Q: How can an antibody grip a surface where exposed aromatic and aliphatic side chains lie among charges and open backbone groups? The target is the bacterial small ribosomal subunit protein bS18.

Target sequence: MMRRRKECRFCVEHGEEITPFAGYLSGFLTEKGKIVSRRTTGICARHQRKLTSAIKQARNLGILPYIER

Starting Fv: VH: QVQLVQSGAEVKKPGSSVKVSCKASGYTFTKSLISWVRQAPGQGLEYLGIINPNPPYANYNEKFKGRVTITADKSTSTAYMELSSLRSEDTAVYYCARDEIIGSYFDQAMDVWGQGTMVTVSS VL: DVVMTQSPLSLPVTLGQPASISCRSSQSLVNFNGTTFLYWFQQRPGQSPRRLIYKASNLASGVPDRFSGSGSGTDFTLKISRVEAEDVGVYYCMQDFTSTVTFGQGTKLEIK

Predicted structure:
Amino acid sequence: MMRRRKECRFCVEHGEEITPFAGYLSGFLTEKGKIVSRRTTGICARHQRKLTSAIKQARNLGILPYIER
Amino acid sequence: QVQLVQSGAEVKKPGSSVKVSCKASGYTFTKSLISWVRQAPGQGLEYLGIINPNPPYANYNEKFKGRVTITADKSTSTAYMELSSLRSEDTAVYYCARDEIIGSYFDQAMDVWGQGTMVTVSS
Amino acid sequence: DVVMTQSPLSLPVTLGQPASISCRSSQSLVNFNGTTFLYWFQQRPGQSPRRLIYKASNLASGVPDRFSGSGSGTDFTLKISRVEAEDVGVYYCMQDFTSTVTFGQGTKLEIK
């Protein structure tokens, strides 16, 4: 069975659920505010979906800066 | 200059509530978050929660969920922290601090603190 | 919750000598892009906390350059190259990597 090129950080760490208030969310945005692809991050599909959801919620709440303009 | 000014000291009886205010000046209130942290006498720092002022939305340390309510009034640039069902263990200095929006250009994470509000809970 | 463990908890230091404070987190504080969500605060007697170091190694505005921060992953160090009388107080590490912010227990620095 082939592993992903690197292990998903969220699968190997015992931490809280991915939420819109987590500081690490900013590390998954490009300089223009686009969500970085899972190919770049190595995050598994499940956690990438949770991360994307948390980022979108943080934008909706105004917690994430509106850089795309 | 950026400043957070808190309401004055309070003496409360067990079972009551306290509401501490934190008035911001010197920056755009709605472009930063406000965190609340407390410190019991002779003890370390303990996080209570954080609020985004606009739209108003708060997140809480699970330890205090159900007893703490954090709100903000953008028209007065003031954040509030209310702690209910007070116990003697809640005796502490309560601080507000400016906090950063995720991915901000500015490193504002708890960069400015209020002067603290002493809350004493005694029978 | 991410547990932040400081050592030592009490640090008597001779004026003019270096001081070093350790902080260890129960999980990595390093983001994918290399950013480390570790901060150091100083609390002088009777005062509010003051931020010294942000993102592990960056000196906050107005903080003397005798203060420095280093480390990555789970192990972090605050160093004072030459302790001065005004450095007396309690030092805290903090993480905001997760949504629940946590602090170390504090290290009380005293002049002996």
């Amino acid at each position: 069975m082939m592993r992903r090129r690197k292990e998903c950080r969220f699968c190997v760490e015992h931490g809280e659920e991915i939420t819109p208030f987590a500081g690490y969310l900013s590390g998954f945005l490009t300089e223009k505010g686009k969500i970085v692809s899972r190919r770049t991050t190595g995050i598994c599909a499940r956690h990438q979906r949770k991360l994307t959801s948390a980022i979108k919620q943080a934008r909706n709440l105004g917690i994430l800066p509106y850089i795309e303009r | 200059q950026v400043q957070l000014v808190q309401s004055g000291a309070e003496v409360k009886k067990p079972g009551s509530s306290v509401k501490v205010s934190c008035k911001a000046s010197g920056y755009t209130f709605t472009k930063s978050l406000i965190s609340w942290v407390r410190q019991a006498p002779g003890q370390g720092l303990e996080y209570l929660g954080i609020i985004n002022p606009n739209p108003p939305y708060a997140n809480y340390n699970e330890k205090f969920k159900g007893r703490v309510t954090i709100t903000a009034d953008k028209s007065t640039s003031t954040a509030y922290m209310e702690l209910s069902s007070l116990r003697s263990e809640d005796t502490a200095v309560y601080y507000c601090a400016r906090d950063e929006i995720i991915g901000s250009y500015f490193d504002q994470a708890m960069d400015v603190w209020g002067q603290g509000t002493m809350v004493t809970v005694s029978s | 919750d991410v547990v932040m463990t400081q050592s030592p908890l009490s640090l008597p230091v001779t004026l003019g000598q270096p001081a070093s404070i350790s902080c260890r987190s129960s999980q990595s504080l390093v983001n994918f892009n290399g950013t480390t969500f570790l901060y150091w605060f100083q609390q002088r007697p009777g005062q509010s906390p003051r931020r010294l170091i942000y993102k592990a190694s960056n000196l906050a505005s107005g903080v003397p350059d005798r203060f420095s921060g280093s480390g990555s992953g789970t192990d972090f160090t605050l160093k004072i190259s030459r302790v001065e009388a005004e450095d007396v107080g309690v030092y805290y590490c903090m993480q905001d990597f997760t949504s629940t912010v946590t602090f170390g227990q504090g290290t009380k620095l005293e002049i002996k």

A: It has to cover the greasy parts while giving buried polar groups hydrogen-bond partners. Every structure and outcome here is a model's prediction, with no assay behind it. Numbering runs sequentially along each chain.

Q: Light-chain S99, in CDR-L3, hydrogen-bonds to target E16 and T19. Would light-chain S99L give me a better binder?

A: No, a far worse one is predicted. The mutant has no reliable pose, plausibly because leucine lacks serine's hydroxyl.

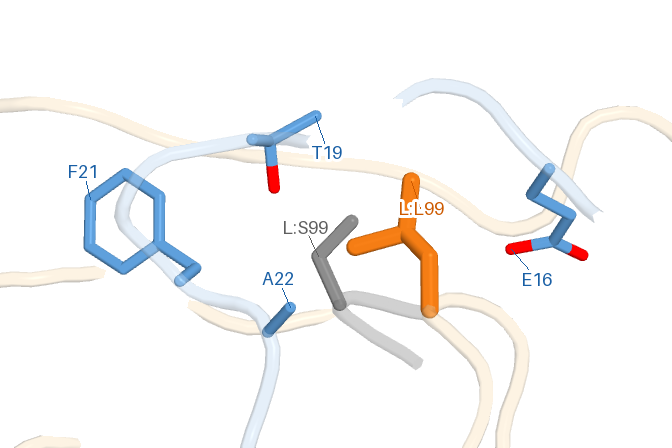
Light-chain S99L near target E16 and T19, with the old side chain gray, the new one orange and target residues blue. In every panel, a dashed line is a polar contact in that particular model; some don't hold up in repeat predictions, and the text doesn't count them.

Q: Characterise light-chain S99M, at that same serine.

A: Strongly unfavourable: predicted binding suffers, and the pose is again uncertain. Methionine's flexibility apparently cannot replace a small polar group.

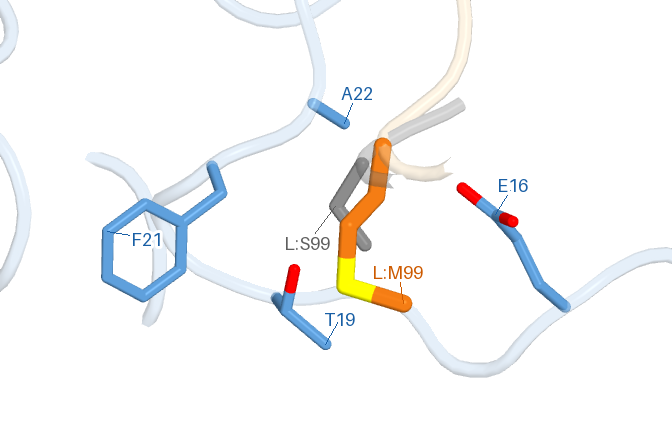
Light-chain S99M near target E16 and T19.

Q: Suppose light-chain S99F comes with heavy-chain A58L, at a CDR-H2 alanine grazing target F21. What happens?

A: Binding would probably weaken greatly, and no dependable complex emerges. Losing the serine could suffice, but the two effects are not separated.

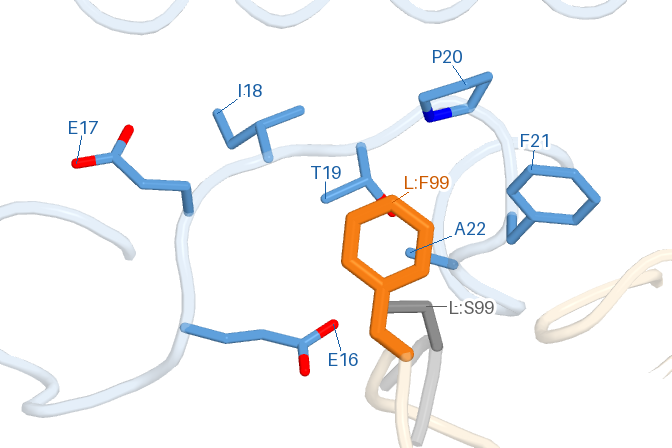
Light-chain S99F laid onto the earlier pose, near target E16, T19 and F21.

Q: Light-chain T35, in CDR-L1, has no lasting target contact. True or false: light-chain T35E weakens binding.

A: False, predicted binding strengthens, making this the best design so far. The glutamate only brushes target S26, but light-chain N31 trades its hydrogen bond to the target Y24 backbone for one to S26. Heavy-chain Y57 gains target P20 and Q57, while CDR-L1 loses contacts with target R9 and G27. The benefit may be indirect.

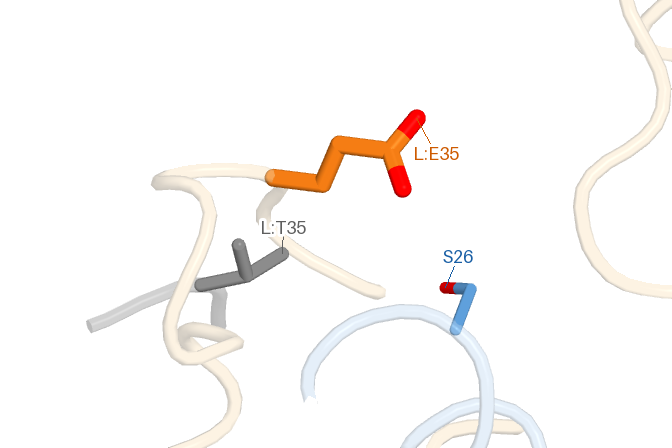
Light-chain T35E near target S26.

Q: Heavy-chain N52, in CDR-H2, hydrogen-bonds to the target L61 backbone and touches I63. Would heavy-chain N52I give a better binder?

A: No, an equivalent one is predicted, so asparagine stays. Isoleucine rests against target F21, L61 and I63, perhaps repaying the lost bond with hydrophobic contact.

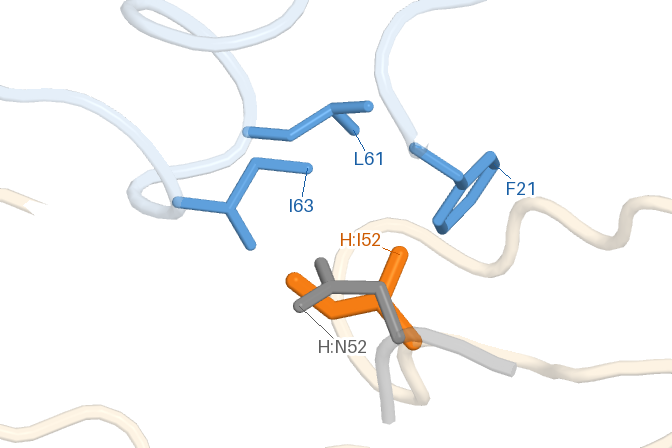
Heavy-chain N52I near target F21, L61 and I63.

Q: Light-chain N33, in CDR-L1, skims target S26 and G27. Characterise light-chain N33Y.

A: Very unfavourable for modelled binding. Tyrosine reaches target G27, L29 and T30 and bonds to the L29 backbone, while light-chain N31 and F32 lose contacts with target S26 and G27, respectively. The ring may disturb the loop, but the contacts hardly explain so large a drop.

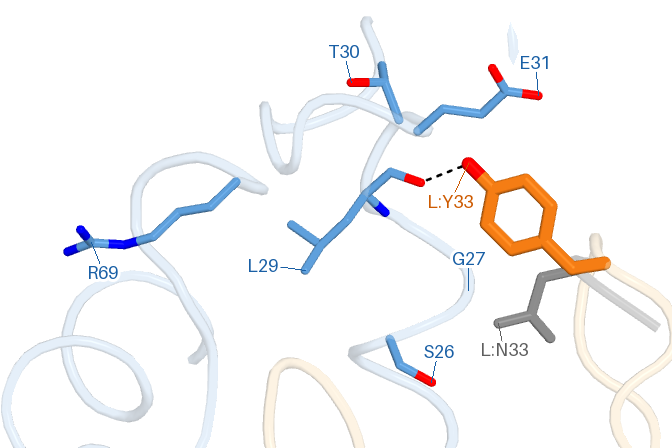
Light-chain N33Y near target G27, L29 and T30.

Q: Light-chain F97, in CDR-L3, lies against target Y24 and pairs backbones with G23 and Y24. Suppose light-chain F97L is introduced?

A: Binding is expected to fall sharply, with no trustworthy pose. The flat ring may position those backbone hydrogen bonds in a way branched leucine cannot.

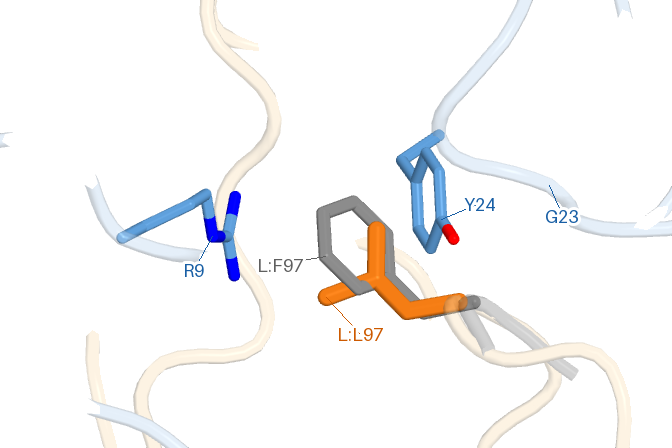
Light-chain F97L near target R9, G23 and Y24.

Q: In CDR-H2, heavy-chain I50 touches target F21, and heavy-chain P55 touches target L61. True or false: heavy-chain I50A with P55L weakens binding.

A: True, severely so in the prediction, which finds no settled pose. Alanine may leave a cavity, or the loop may need proline's rigidity; neither mutation is tested alone.

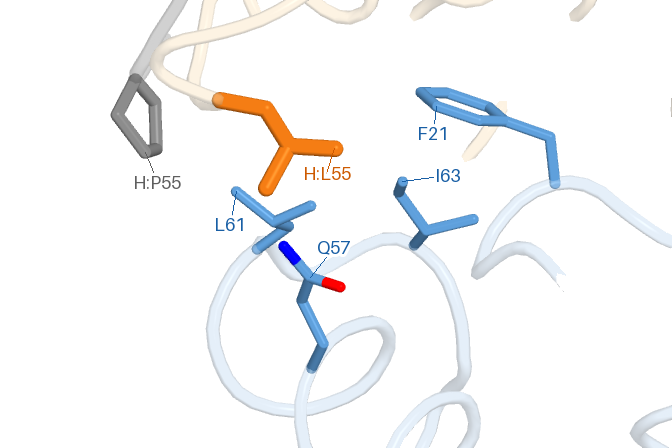
Heavy-chain P55L laid onto the earlier pose, near target Q57 and L61.

Q: Light-chain F32, in CDR-L1, currently rests on target G27. Would light-chain F32N improve the binder?

A: No, it is predicted to be far worse. Asparagine hydrogen-bonds to the target G27 backbone, and further bonds appear elsewhere to target S26 and G62. These apparently cannot replace a broad aromatic surface.

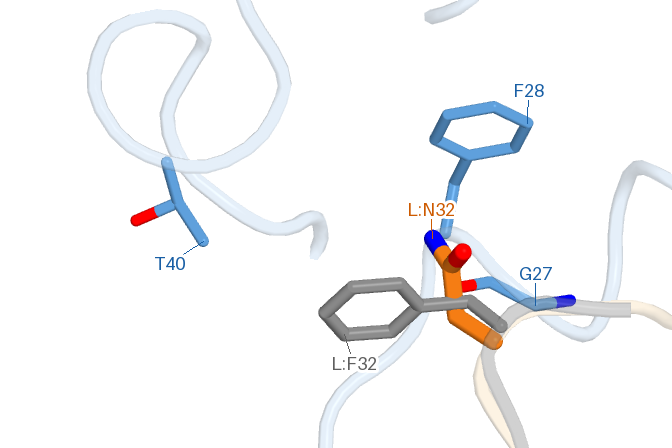
Light-chain F32N near target G27, F28 and T40.

Q: Heavy-chain S104, in CDR-H3, just grazes target P65. Characterise heavy-chain S104G.

A: Favourable: computed binding improves, and the mutation is kept. Glycine forms a backbone hydrogen bond with target L64, heavy-chain F106 forms another with target I63, and heavy-chain Y105 meets target P65. Glycine's conformational freedom probably lets the two backbones align.

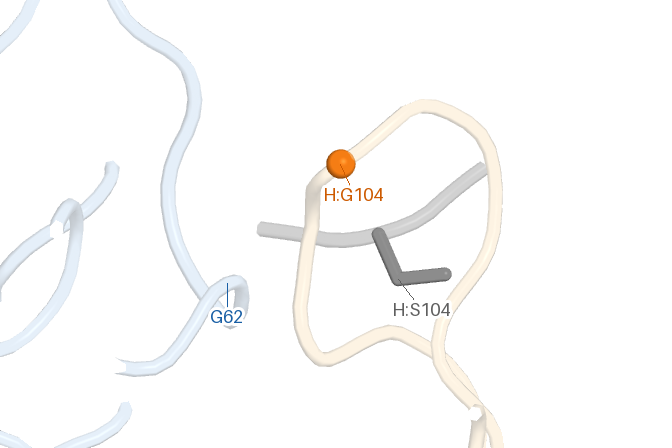
Heavy-chain S104G near target G62, with the old binder laid onto the new pose.

Q: Suppose heavy-chain F106V replaces the residue pairing with the target I63 backbone. What happens?

A: Probably little change in binding, so phenylalanine stays. Valine packs against target I63 without that bond, and light-chain F32 picks up target R9, possibly compensating.

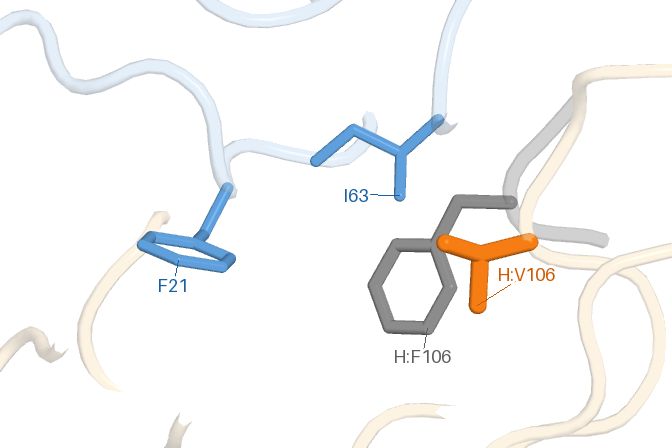
Heavy-chain F106V near target F21 and I63.

Q: Heavy-chain L33, in CDR-H1, touches target F21 and I63, and light-chain F97 still holds target G23 and Y24. True or false: heavy-chain L33V with light-chain F97T weakens binding.

A: True, predicted binding is much weaker, with no credible pose. Ring loss is a likely contributor, given light-chain F97L, though the shorter valine may also cost packing.

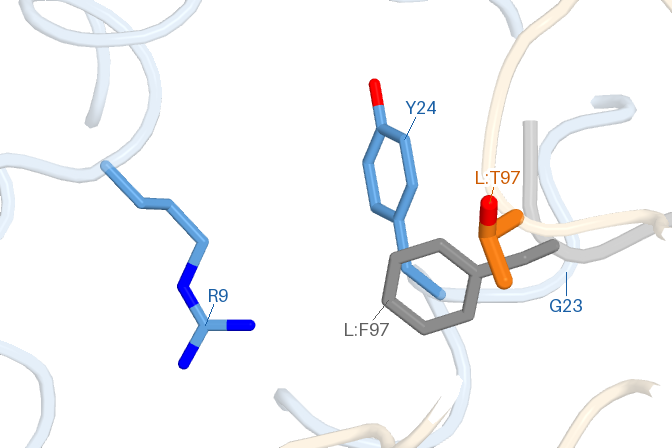
Light-chain F97T laid onto the earlier pose, near target R9, G23 and Y24.

Q: Heavy-chain Y57, in CDR-H2, contacts target F21, Q57 and L61, hydrogen-bonding to that glutamine. Would heavy-chain Y57I give a better binder?

A: No, the model rates it about equal, and it is not kept. Isoleucine retains target F21 and L61, suggesting that hydrophobic coverage matters more here than the hydrogen bond.

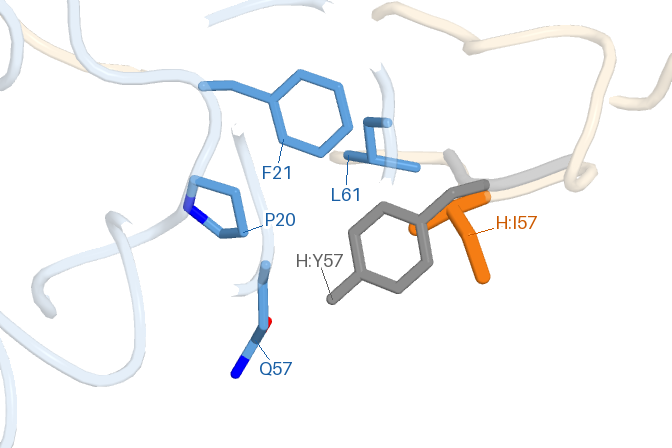
Heavy-chain Y57I near target F21, Q57 and L61.

Q: Light-chain N31, in CDR-L1, touches target Y24 and G27 and bonds to S26. Light-chain D96, in CDR-L3, pairs backbones with target G23. Characterise light-chain N31A with D96G.

A: Favourable: predicted binding improves, and both join the best design so far. Alanine keeps only target Y24, and glycine scarcely reaches G23. Light-chain N33 gains a backbone bond to target G27, heavy-chain Y105 reaches target L29, and light-chain S99 meets target F21, though some heavy-chain packing is lost. Smaller residues may let the loops settle better, but neither mutation can be credited alone.

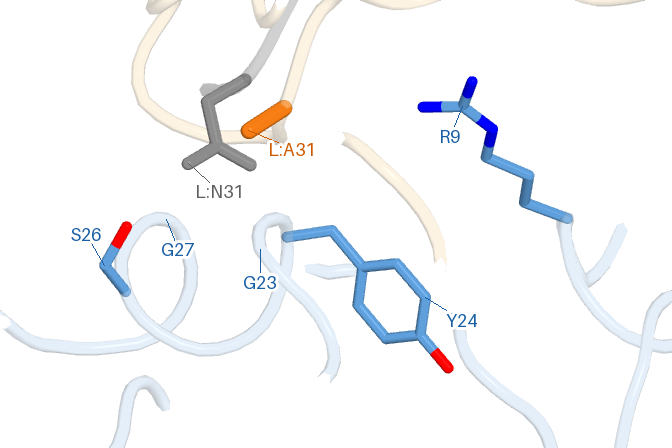
Light-chain N31A near target Y24, S26 and G27.

Q: Heavy-chain L33 touches target F21 and I63, while light-chain F32 now covers target F28, T40 and T41. Suppose heavy-chain L33A and light-chain F32L are introduced?

A: Binding would likely weaken a great deal. Alanine loses steady contact, leucine reaches only target G27 and F28, and CDR-L1 gives up hydrogen bonds to target R9 and G27. Lost packing at either position could be responsible.

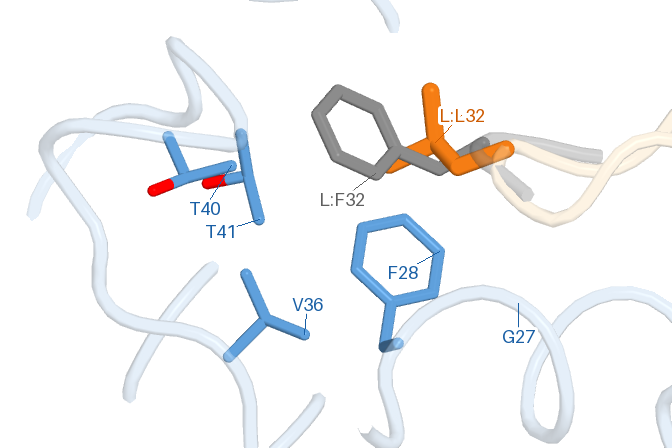
Light-chain F32L near target F28, T40 and T41.

Q: Light-chain S99 now bonds to the target A22 backbone as well as E16 and T19. True or false: light-chain S99L weakens binding in this setting.

A: True, by a large predicted margin. Leucine keeps the backbone bond to target E16 and lies against E16, T19 and F21, but the side-chain hydrogen bonds vanish. That again points to the hydroxyl.

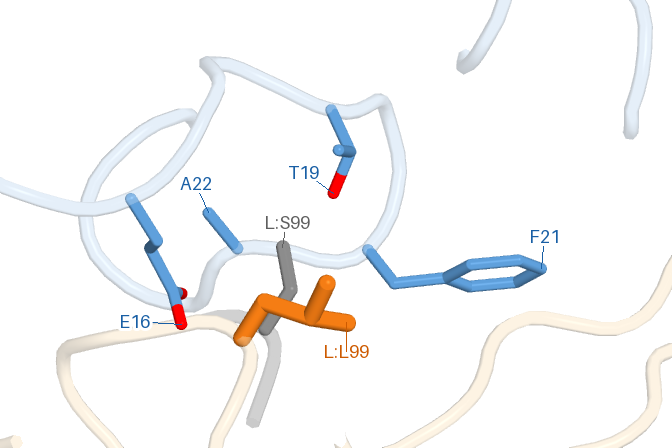
Light-chain S99L near target E16, T19, F21 and A22.

Q: Which design is best overall?

A: The one carrying heavy-chain S104G and light-chain N31A, T35E and D96G. It is predicted to bind far better than the start, with a confidently modelled interface.

Its sequence: VH: QVQLVQSGAEVKKPGSSVKVSCKASGYTFTKSLISWVRQAPGQGLEYLGIINPNPPYANYNEKFKGRVTITADKSTSTAYMELSSLRSEDTAVYYCARDEIIGGYFDQAMDVWGQGTMVTVSS VL: DVVMTQSPLSLPVTLGQPASISCRSSQSLVAFNGETFLYWFQQRPGQSPRRLIYKASNLASGVPDRFSGSGSGTDFTLKISRVEAEDVGVYYCMQGFTSTVTFGQGTKLEIK

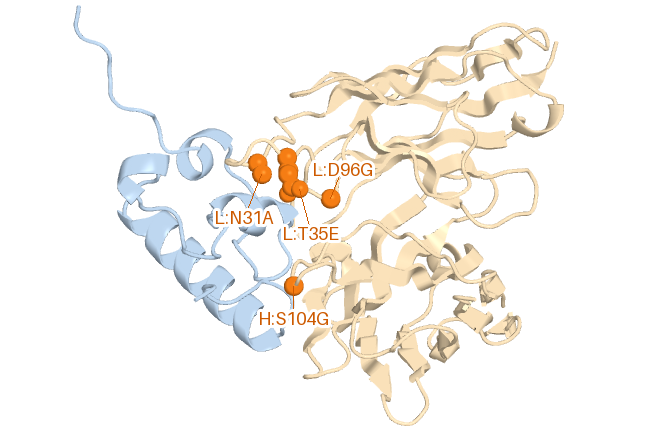
The final complex, target pale blue and binder pale orange, with side chains that differ from the start as orange spheres.

Q: What does this target want from a binder?

A: The predictions favour a small hydroxyl at light-chain 99, facing target E16, T19 and A22. They favour aromatic rings at light-chain 97, against target Y24, and light-chain 32, over target F28, T40 and T41.

Around target F21, L61 and I63, they favour hydrophobic cover. Heavy-chain 52, 57 and 106 tolerate the branched aliphatic residues tried, while heavy-chain L33, I50 and P55 seem worth keeping, on evidence from paired mutations only.

They also prefer glycine at heavy-chain 104 for backbone pairing, glutamate at light-chain 35, and small residues at light-chain 31 and 96 together. They argue against tyrosine at light-chain 33, removing the rings at light-chain 32 or 97, and bulky hydrophobic side chains at light-chain 99.